Minibinder designs against a putative methyltransferase

Target, a putative methyltransferase: MKPNYQDKGINFYCGDCMALLKEKPDNYWSLSIVDPPYGVAYARGKSGWGVCNNRPDLSDVKWDSKTPNIQYFKELQRVSVNQIVWGGNYFTDKLPVSKCWIVWNKINHTANKSVFSDAELAWTSFTKVVKMFTLRQMGFVSDTHDKGRIHPTQKPTELYVWLFKNYAKPGDRILDTHGGSGSSAIACALEGFEMDIIEIDEEYFEASIKRFKEATCQMKLFS

Starting binder: MDDDDDDEESIDPEAYRADIQEEIRRAKRKSGSDSKALRKLFAQLERAVLAQIERLEELQREAAQ

All structures and effects on binding described here are computed, and none has been tested by experiment.

Design 1. Tyr16→Asp and Glu23→Asn, both in the binder's second helix. Judged against the running best, the starting binder, this variant's predicted hold on the target is neither firmer nor looser. Tyr16 lies against target Val97, Ser98 and Lys99 and hydrogen-bonds to the Ser98 backbone, while Glu23 rests on target Val129 and Val130. Neither replacement keeps a lasting contact. The binder shifts, bringing its Ile11 to target Lys99 and its Val49 to target Trp101, which may offset the losses. Neither mutation is kept.

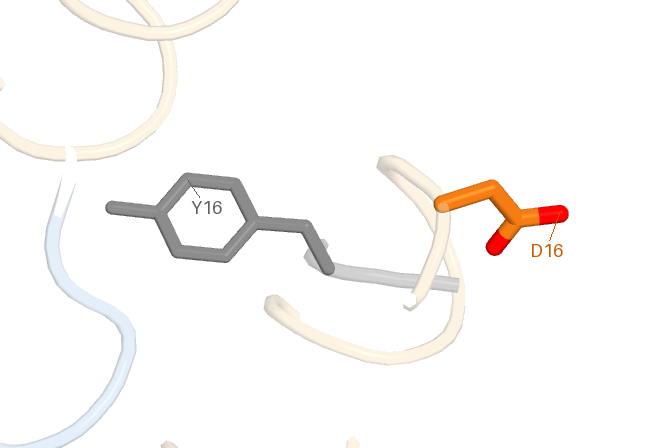
Tyr16→Asp with the old binder laid onto the new pose, the old side chain gray and the new one orange; target residues, blue in close-ups, are too distant to be drawn. Here and below, any dashes link polar atoms that lie close in one sampled model; the text follows the consensus of the predictions, so the two can differ.

Design 2. Glu23→Arg alone. In the prediction, this variant's binding far outperforms the running best. Position 23 gives up target Val129 and Val130, lies along target Lys99, and hydrogen-bonds to the backbone of target Thr127 and Lys128. Arginine is long and can donate hydrogen bonds to backbone carbonyls, which glutamate cannot. That anchoring probably outweighs the cost of a positive charge near Lys99. This becomes the running best.

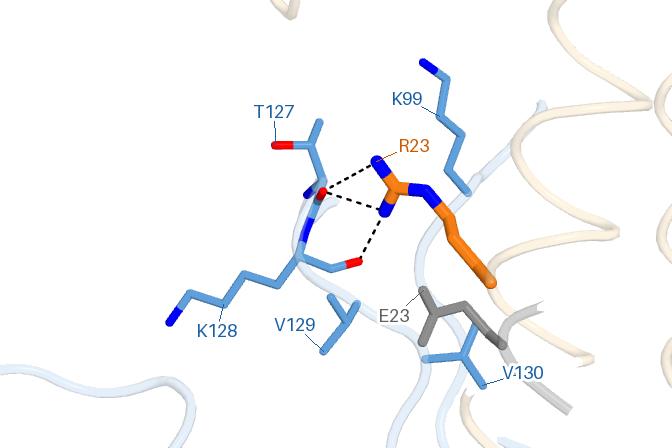
Glu23→Arg with target Lys99, Thr127, Lys128, Val129 and Val130.

Design 3. Leu45→Tyr and Gln52→Arg, both in the third helix. The computed takeaway is that binding deteriorates sharply. Binder Leu45 sits on the hydrophobic target residues Trp101 and Leu121. Binder Gln52 lies against target Thr92 and Val97 and hydrogen-bonds to the backbone of Leu95, Pro96 and Ser98. The variant cannot be placed reliably on the target, so it has no new contacts to interpret. Both replacements are larger and may crowd their sites, but their effects cannot be separated. Both are dropped.

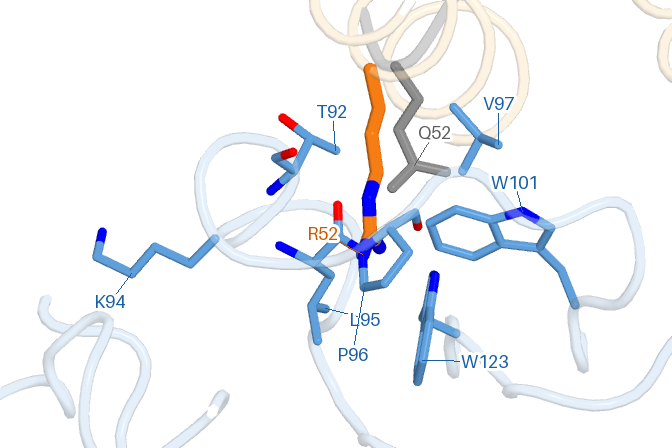
Gln52→Arg, laid onto the earlier design's pose, with target Thr92, Lys94, Leu95, Pro96, Val97, Trp101 and Trp123.

Design 4. Ala27→Leu in the second helix and Phe42→Ile in the third. The pair leaves a weaker predicted binder. Leu27 extends alanine's contact with target Val130 to Lys131 and Met132, while Ile42 loses phenylalanine's light contact with target Val103 and Met132. Binder Ser31 also leaves Met132, and binder Tyr16 loses a hydrogen bond to the target Lys99 backbone. Added bulk at 27 could displace its neighbors, or the shorter side chain at 42 could leave a gap. Neither is kept.

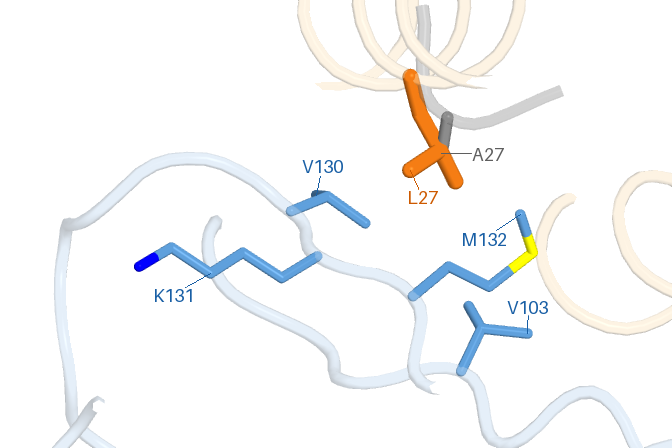
Ala27→Leu with target Val103, Val130, Lys131 and Met132.

Design 5. Asp19→Asn, in the second helix. Against the running best, the variant's modeled hold on the target is firmer. Asp19 forms a salt bridge with target Lys99, whereas the neutral Asn19 only grazes it. Binder Tyr16 also loses its contacts with Lys99, and binder Arg23 no longer has its charge close to that lysine's. Relief of this repulsion may help, and an exposed salt bridge is often worth little, but the contacts do not fully explain the gain. This is the new running best.

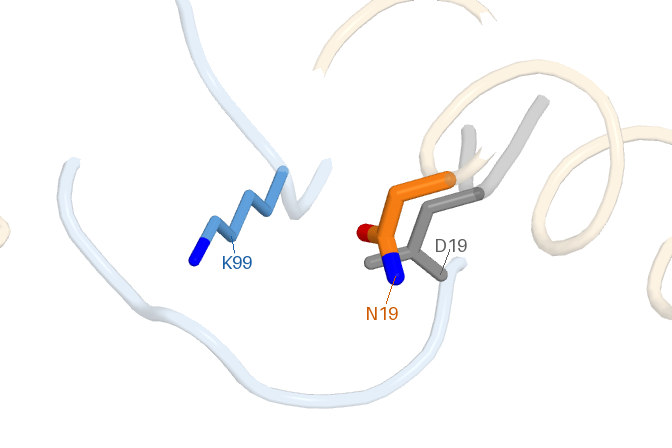
Asp19→Asn with target Lys99.

Design 6. Ala48→Val, in the third helix. The variant's expected binding falls far short of the running best. Ala48 fits against target Asn89 and Trp101, and with valine there is no dependable model of the complex. The helix probably approaches the target so closely here that a branched side chain has no room. Valine also favors helices less than alanine does. Ala48 stays.

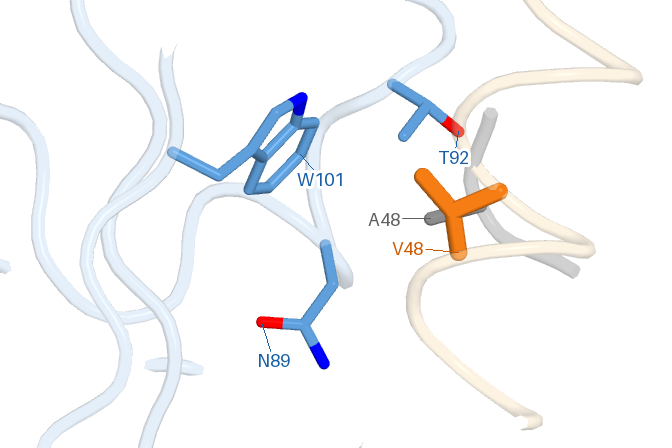
Ala48→Val with target Asn89, Thr92 and Trp101.

Design 7. Tyr16→Ile. The takeaway from the prediction is that binding deteriorates greatly. Tyrosine covers target Val97 and Ser98 and hydrogen-bonds to the Ser98 backbone, while isoleucine, shorter and without a hydroxyl, only brushes Val97. Binder Glu8 also loses its contact with target Pro96 and its hydrogen bond to the Val97 backbone. A new contact between binder Val49 and target Trp101 apparently does not compensate. Tyr16 seems to secure this loop in the present pose; its removal was tolerated in design 1, but alongside another mutation and a shifted pose. Tyr16 stays.

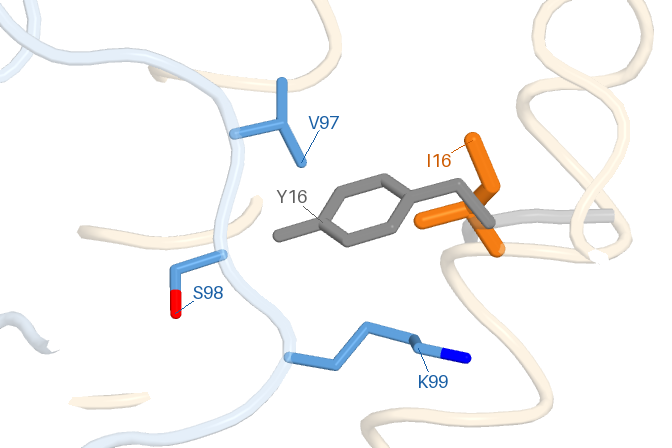
Tyr16→Ile with target Val97, Ser98 and Lys99.

Design 8. Glu8→Ala in the first helix and Leu45→Met in the third. Together they leave a much weaker binder in the calculation. No trustworthy binding arrangement emerges. Alanine gives up the glutamate side chain that lies by target Pro96 and Val97, and methionine puts a more flexible chain where leucine meets target Trp101 and Leu121. Position 45 also changed in design 3, which casts suspicion on it, though neither design isolates it. Both mutations are dropped.

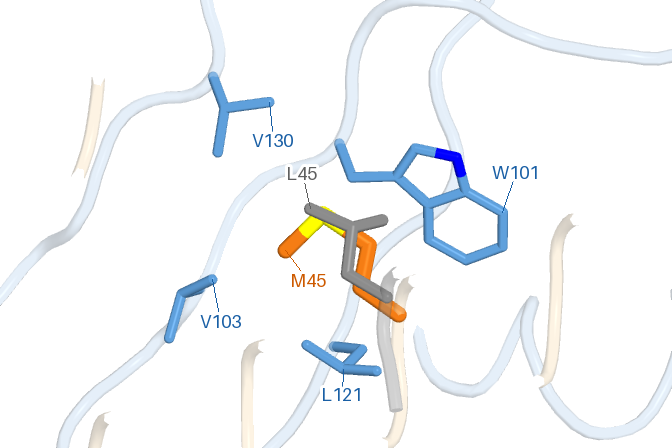
Leu45→Met with target Trp101, Val103, Leu121 and Val130.

Design 9. Tyr16→Lys. Judged against the running best, the variant's predicted hold is far looser. Lysine finds no stable partner in place of tyrosine's contacts with target Val97 and Ser98. As in design 7, binder Val49 gains target Trp101 while binder Glu8 lets go of Pro96 and Val97. Binder Arg55 also loses a hydrogen bond to the target Leu95 backbone, and binder Arg23 again sits near the like charge of Lys99. In this pose, a flexible charged chain seems no substitute for the ring and hydroxyl. Tyr16 is retained.

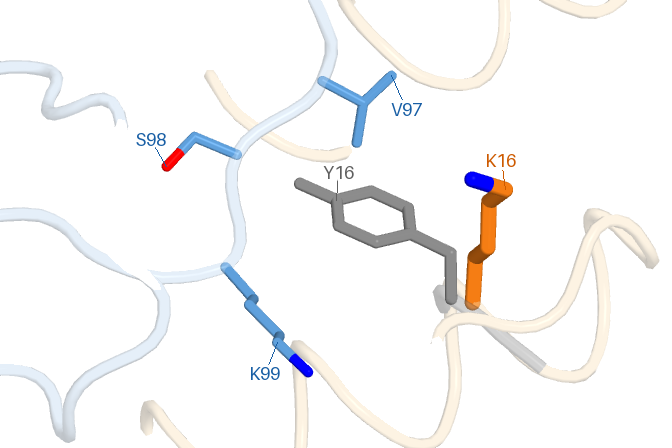
Tyr16→Lys with target Val97, Ser98 and Lys99.

Design 10. Gln52→Tyr. The variant's computed binding underperforms the running best by a wide margin. Gln52 nestles among target Thr92, Val97 and Trp101 and hydrogen-bonds to the backbone of Leu95, Pro96 and Ser98. With tyrosine, the binder's placement becomes uncertain. A slim amide that both donates and accepts hydrogen bonds appears to suit this site in a way a bulky ring cannot, and a similar mismatch may have affected arginine in design 3. Gln52 stays.

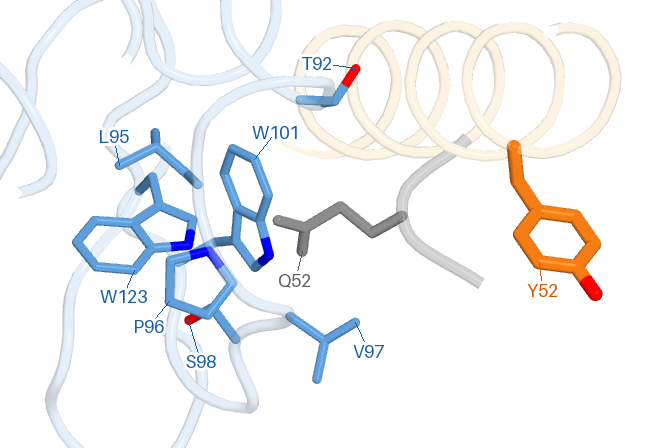
Gln52→Tyr, laid onto the earlier design's pose, with target Thr92, Leu95, Pro96, Val97, Ser98, Trp101 and Trp123.

Design 11. Asp7→Arg, in the first helix. The takeaway here is that predicted binding holds steady. Neither side chain makes a persistent contact with the target, which probably explains why reversing the charge matters so little. The mutation is not kept.

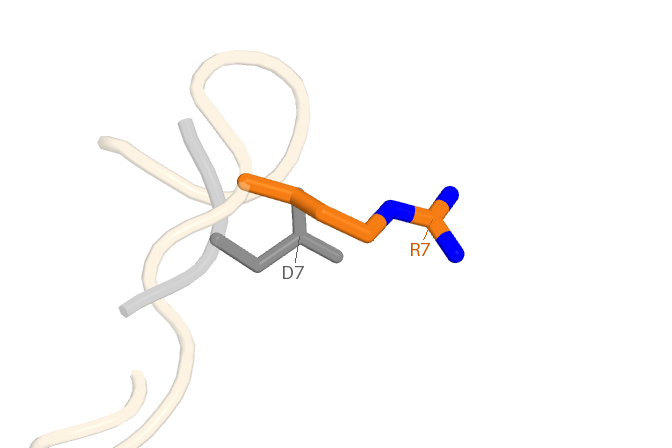
Asp7→Arg, with no target residue near enough to be drawn.

Design 12. Glu8→Met. This leaves a binder predicted to be about equally good. Methionine lies against target Pro96 and Val97 but lacks glutamate's hydrogen bond to the Val97 backbone, and binder Arg55 loses its bond to the target Leu95 backbone. Nonpolar contact may roughly repay the lost polar ones. Position 8 evidently need not be acidic. The running best is unchanged.

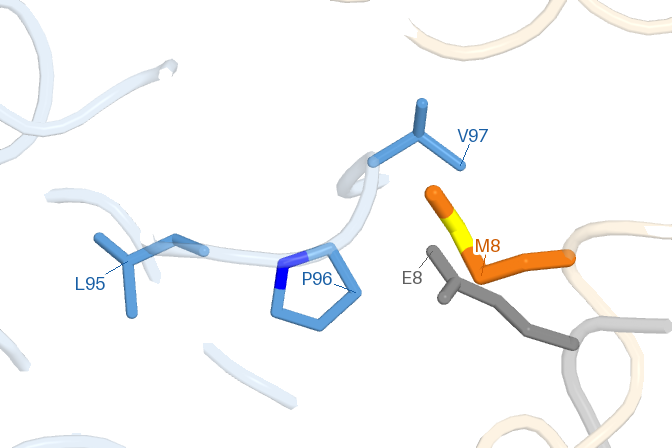
Glu8→Met with target Leu95, Pro96 and Val97.

Design 13. Glu8→Asn in the first helix and Ser35→Glu in the third. Compared with the running best, the variant's expected hold is firmer. Asn8 only skims target Pro96 and Val97, without glutamate's hydrogen bond, and position 35 has no regular target partner before or after. The gains lie along the third helix, where binder Leu41 trades target Ala119 for Ile107 and binder Gln44 reaches target Leu121, although binder Leu38 leaves Met132. A small reseating of this helix may be responsible, but neither mutation can be credited alone. Both enter the running best.

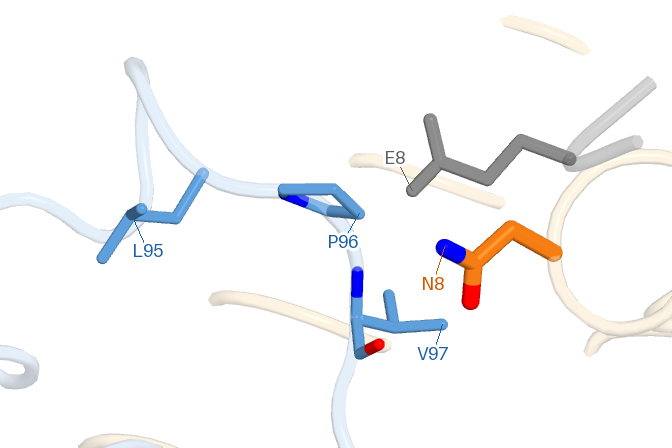
Glu8→Asn with target Leu95, Pro96 and Val97.

Design 14. Asp7→Arg, now on the updated binder. Its modeled binding parallels the running best. Where aspartate has no lasting contact, Arg7 now hydrogen-bonds to target Gln77 and touches Pro96, and binder Asn8 gains a hydrogen bond to the target Val97 backbone. These contacts are at the rim of the interface, where water competes and fixing a flexible side chain may cost as much as it returns. Asp7 stays.

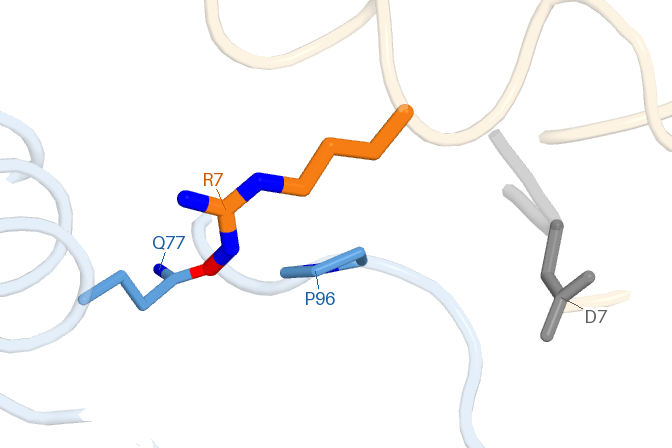
Asp7→Arg, with the old binder laid onto the new pose, beside target Gln77 and Pro96.

Design 15. Phe42→Trp and Leu56→Ile, both in the third helix. The modeled takeaway is that binding deteriorates severely. In the running best, Phe42 rests on target Val103 and Met132, and Leu56 on target Val97. The variant yields no credible bound arrangement. Tryptophan may be too large for its site, and isoleucine, branched close to the backbone, may fit Val97 poorly. Either or both could be responsible, and both are dropped.

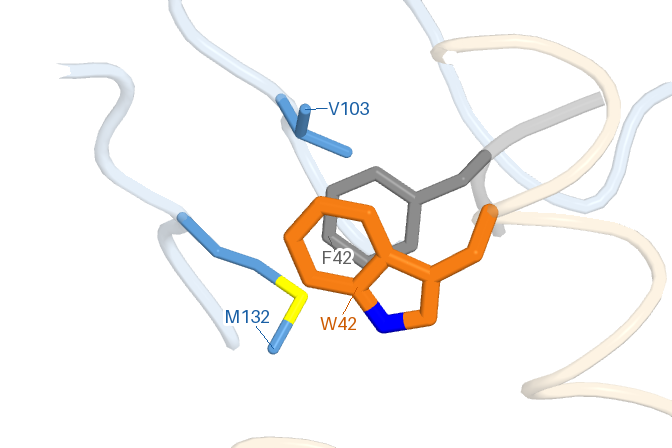
Phe42→Trp with target Val103 and Met132.

Design 16. Asn19→Glu in the second helix and Ala37→Ser in the third. The pair leaves a binder computed to be about as good as the running best. Glu19 restores a salt bridge to target Lys99, Ser37 grazes target Ile107 just as alanine does, and binder Asn8 gains a hydrogen bond to the target Val97 backbone. Together with design 5, this suggests that pairing a charge with Lys99 brings little net benefit. Neither mutation is kept.

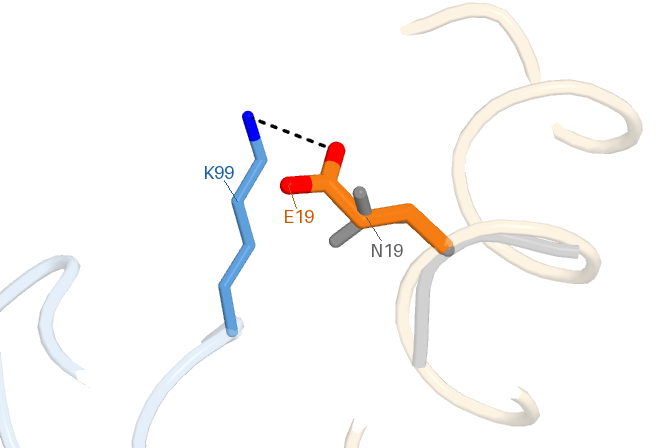
Asn19→Glu with target Lys99.

Design 17. Leu41→Ala, in the third helix. Against the running best, the variant's predicted hold is looser. Leucine spans target Asn105, Ile107 and Met132, whereas alanine has only faint contact with Val103, Ala119 and Leu121. Binder Leu38 takes up Asn105 and Met132, perhaps cushioning the loss, but binder Gln44 loses target Leu121. This largely hydrophobic patch seems to need more than a methyl group to cover it. Leu41 stays.

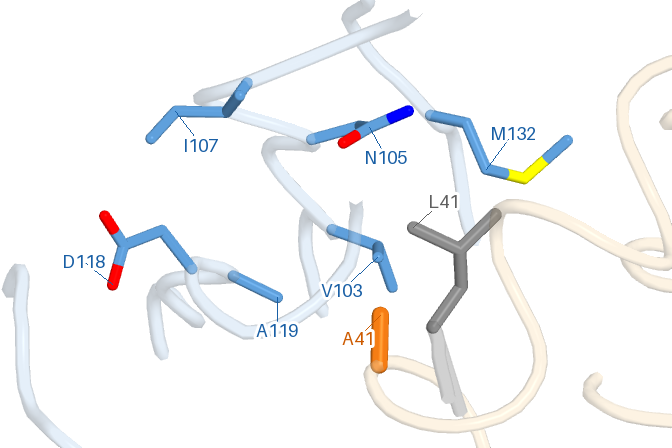
Leu41→Ala with target Val103, Asn105, Ile107, Asp118, Ala119 and Met132.

Design 18. Leu56→Met, in the third helix. The variant's expected binding underperforms the running best. Both side chains lie against target Val97, so the contacts do not explain the decline. Methionine's greater flexibility or a less snug fit could contribute. Leu56 stays.

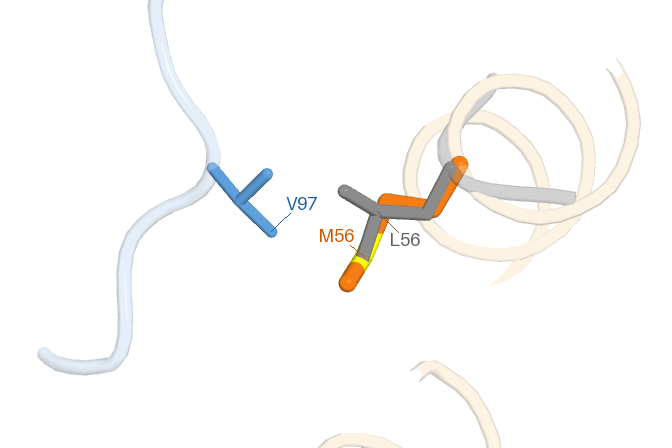
Leu56→Met with target Val97.

The best binder overall is design 13, which carries Glu8→Asn, Asp19→Asn, Glu23→Arg and Ser35→Glu. Its interface is modeled with confidence, and it is predicted to bind far better than the starting binder.

Final binder: MDDDDDDNESIDPEAYRANIQERIRRAKRKSGSDEKALRKLFAQLERAVLAQIERLEELQREAAQ

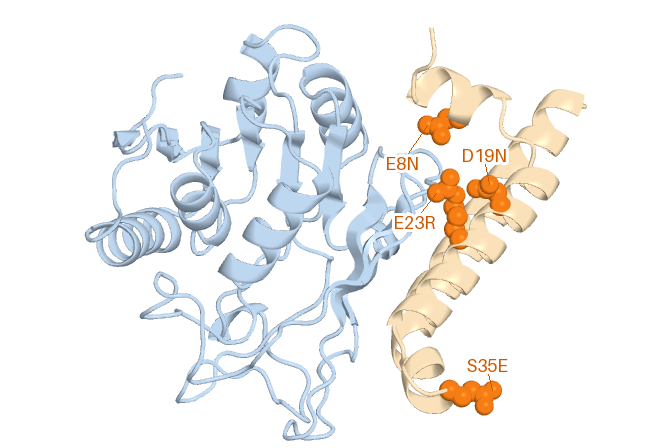
The whole final complex, with the target pale blue, the binder pale orange and the side chains that differ from the start as orange spheres.

The predictions favor a binder that hydrogen-bonds to the backbone of the target's loops and covers the neighboring hydrophobic surface with closely fitting side chains. Binder position 23 favors a long donor, arginine, to reach target Thr127 and Lys128. Position 52 favors glutamine's slim amide beside target Pro96 and Ser98. In this pose, position 16 favors tyrosine's ring and hydroxyl at target Val97 and Ser98.

Along the binder's third helix, the models favor leucine at 41 for target Ile107 and Met132, a small alanine at 48 against Asn89 and Trp101, and leucine at 56 on Val97. Leu45, over target Trp101 and Leu121, and Phe42, over Val103 and Met132, also look worth keeping, although each was changed only in combination. Neutral asparagine serves at 19, and positions 7 and 8 tolerate some variety.

The predictions argue against added bulk at 48 or 52, trimming 41 to alanine, and isoleucine or lysine at 16. They also give little reason to pursue a salt bridge to target Lys99 or extra contacts at the rim.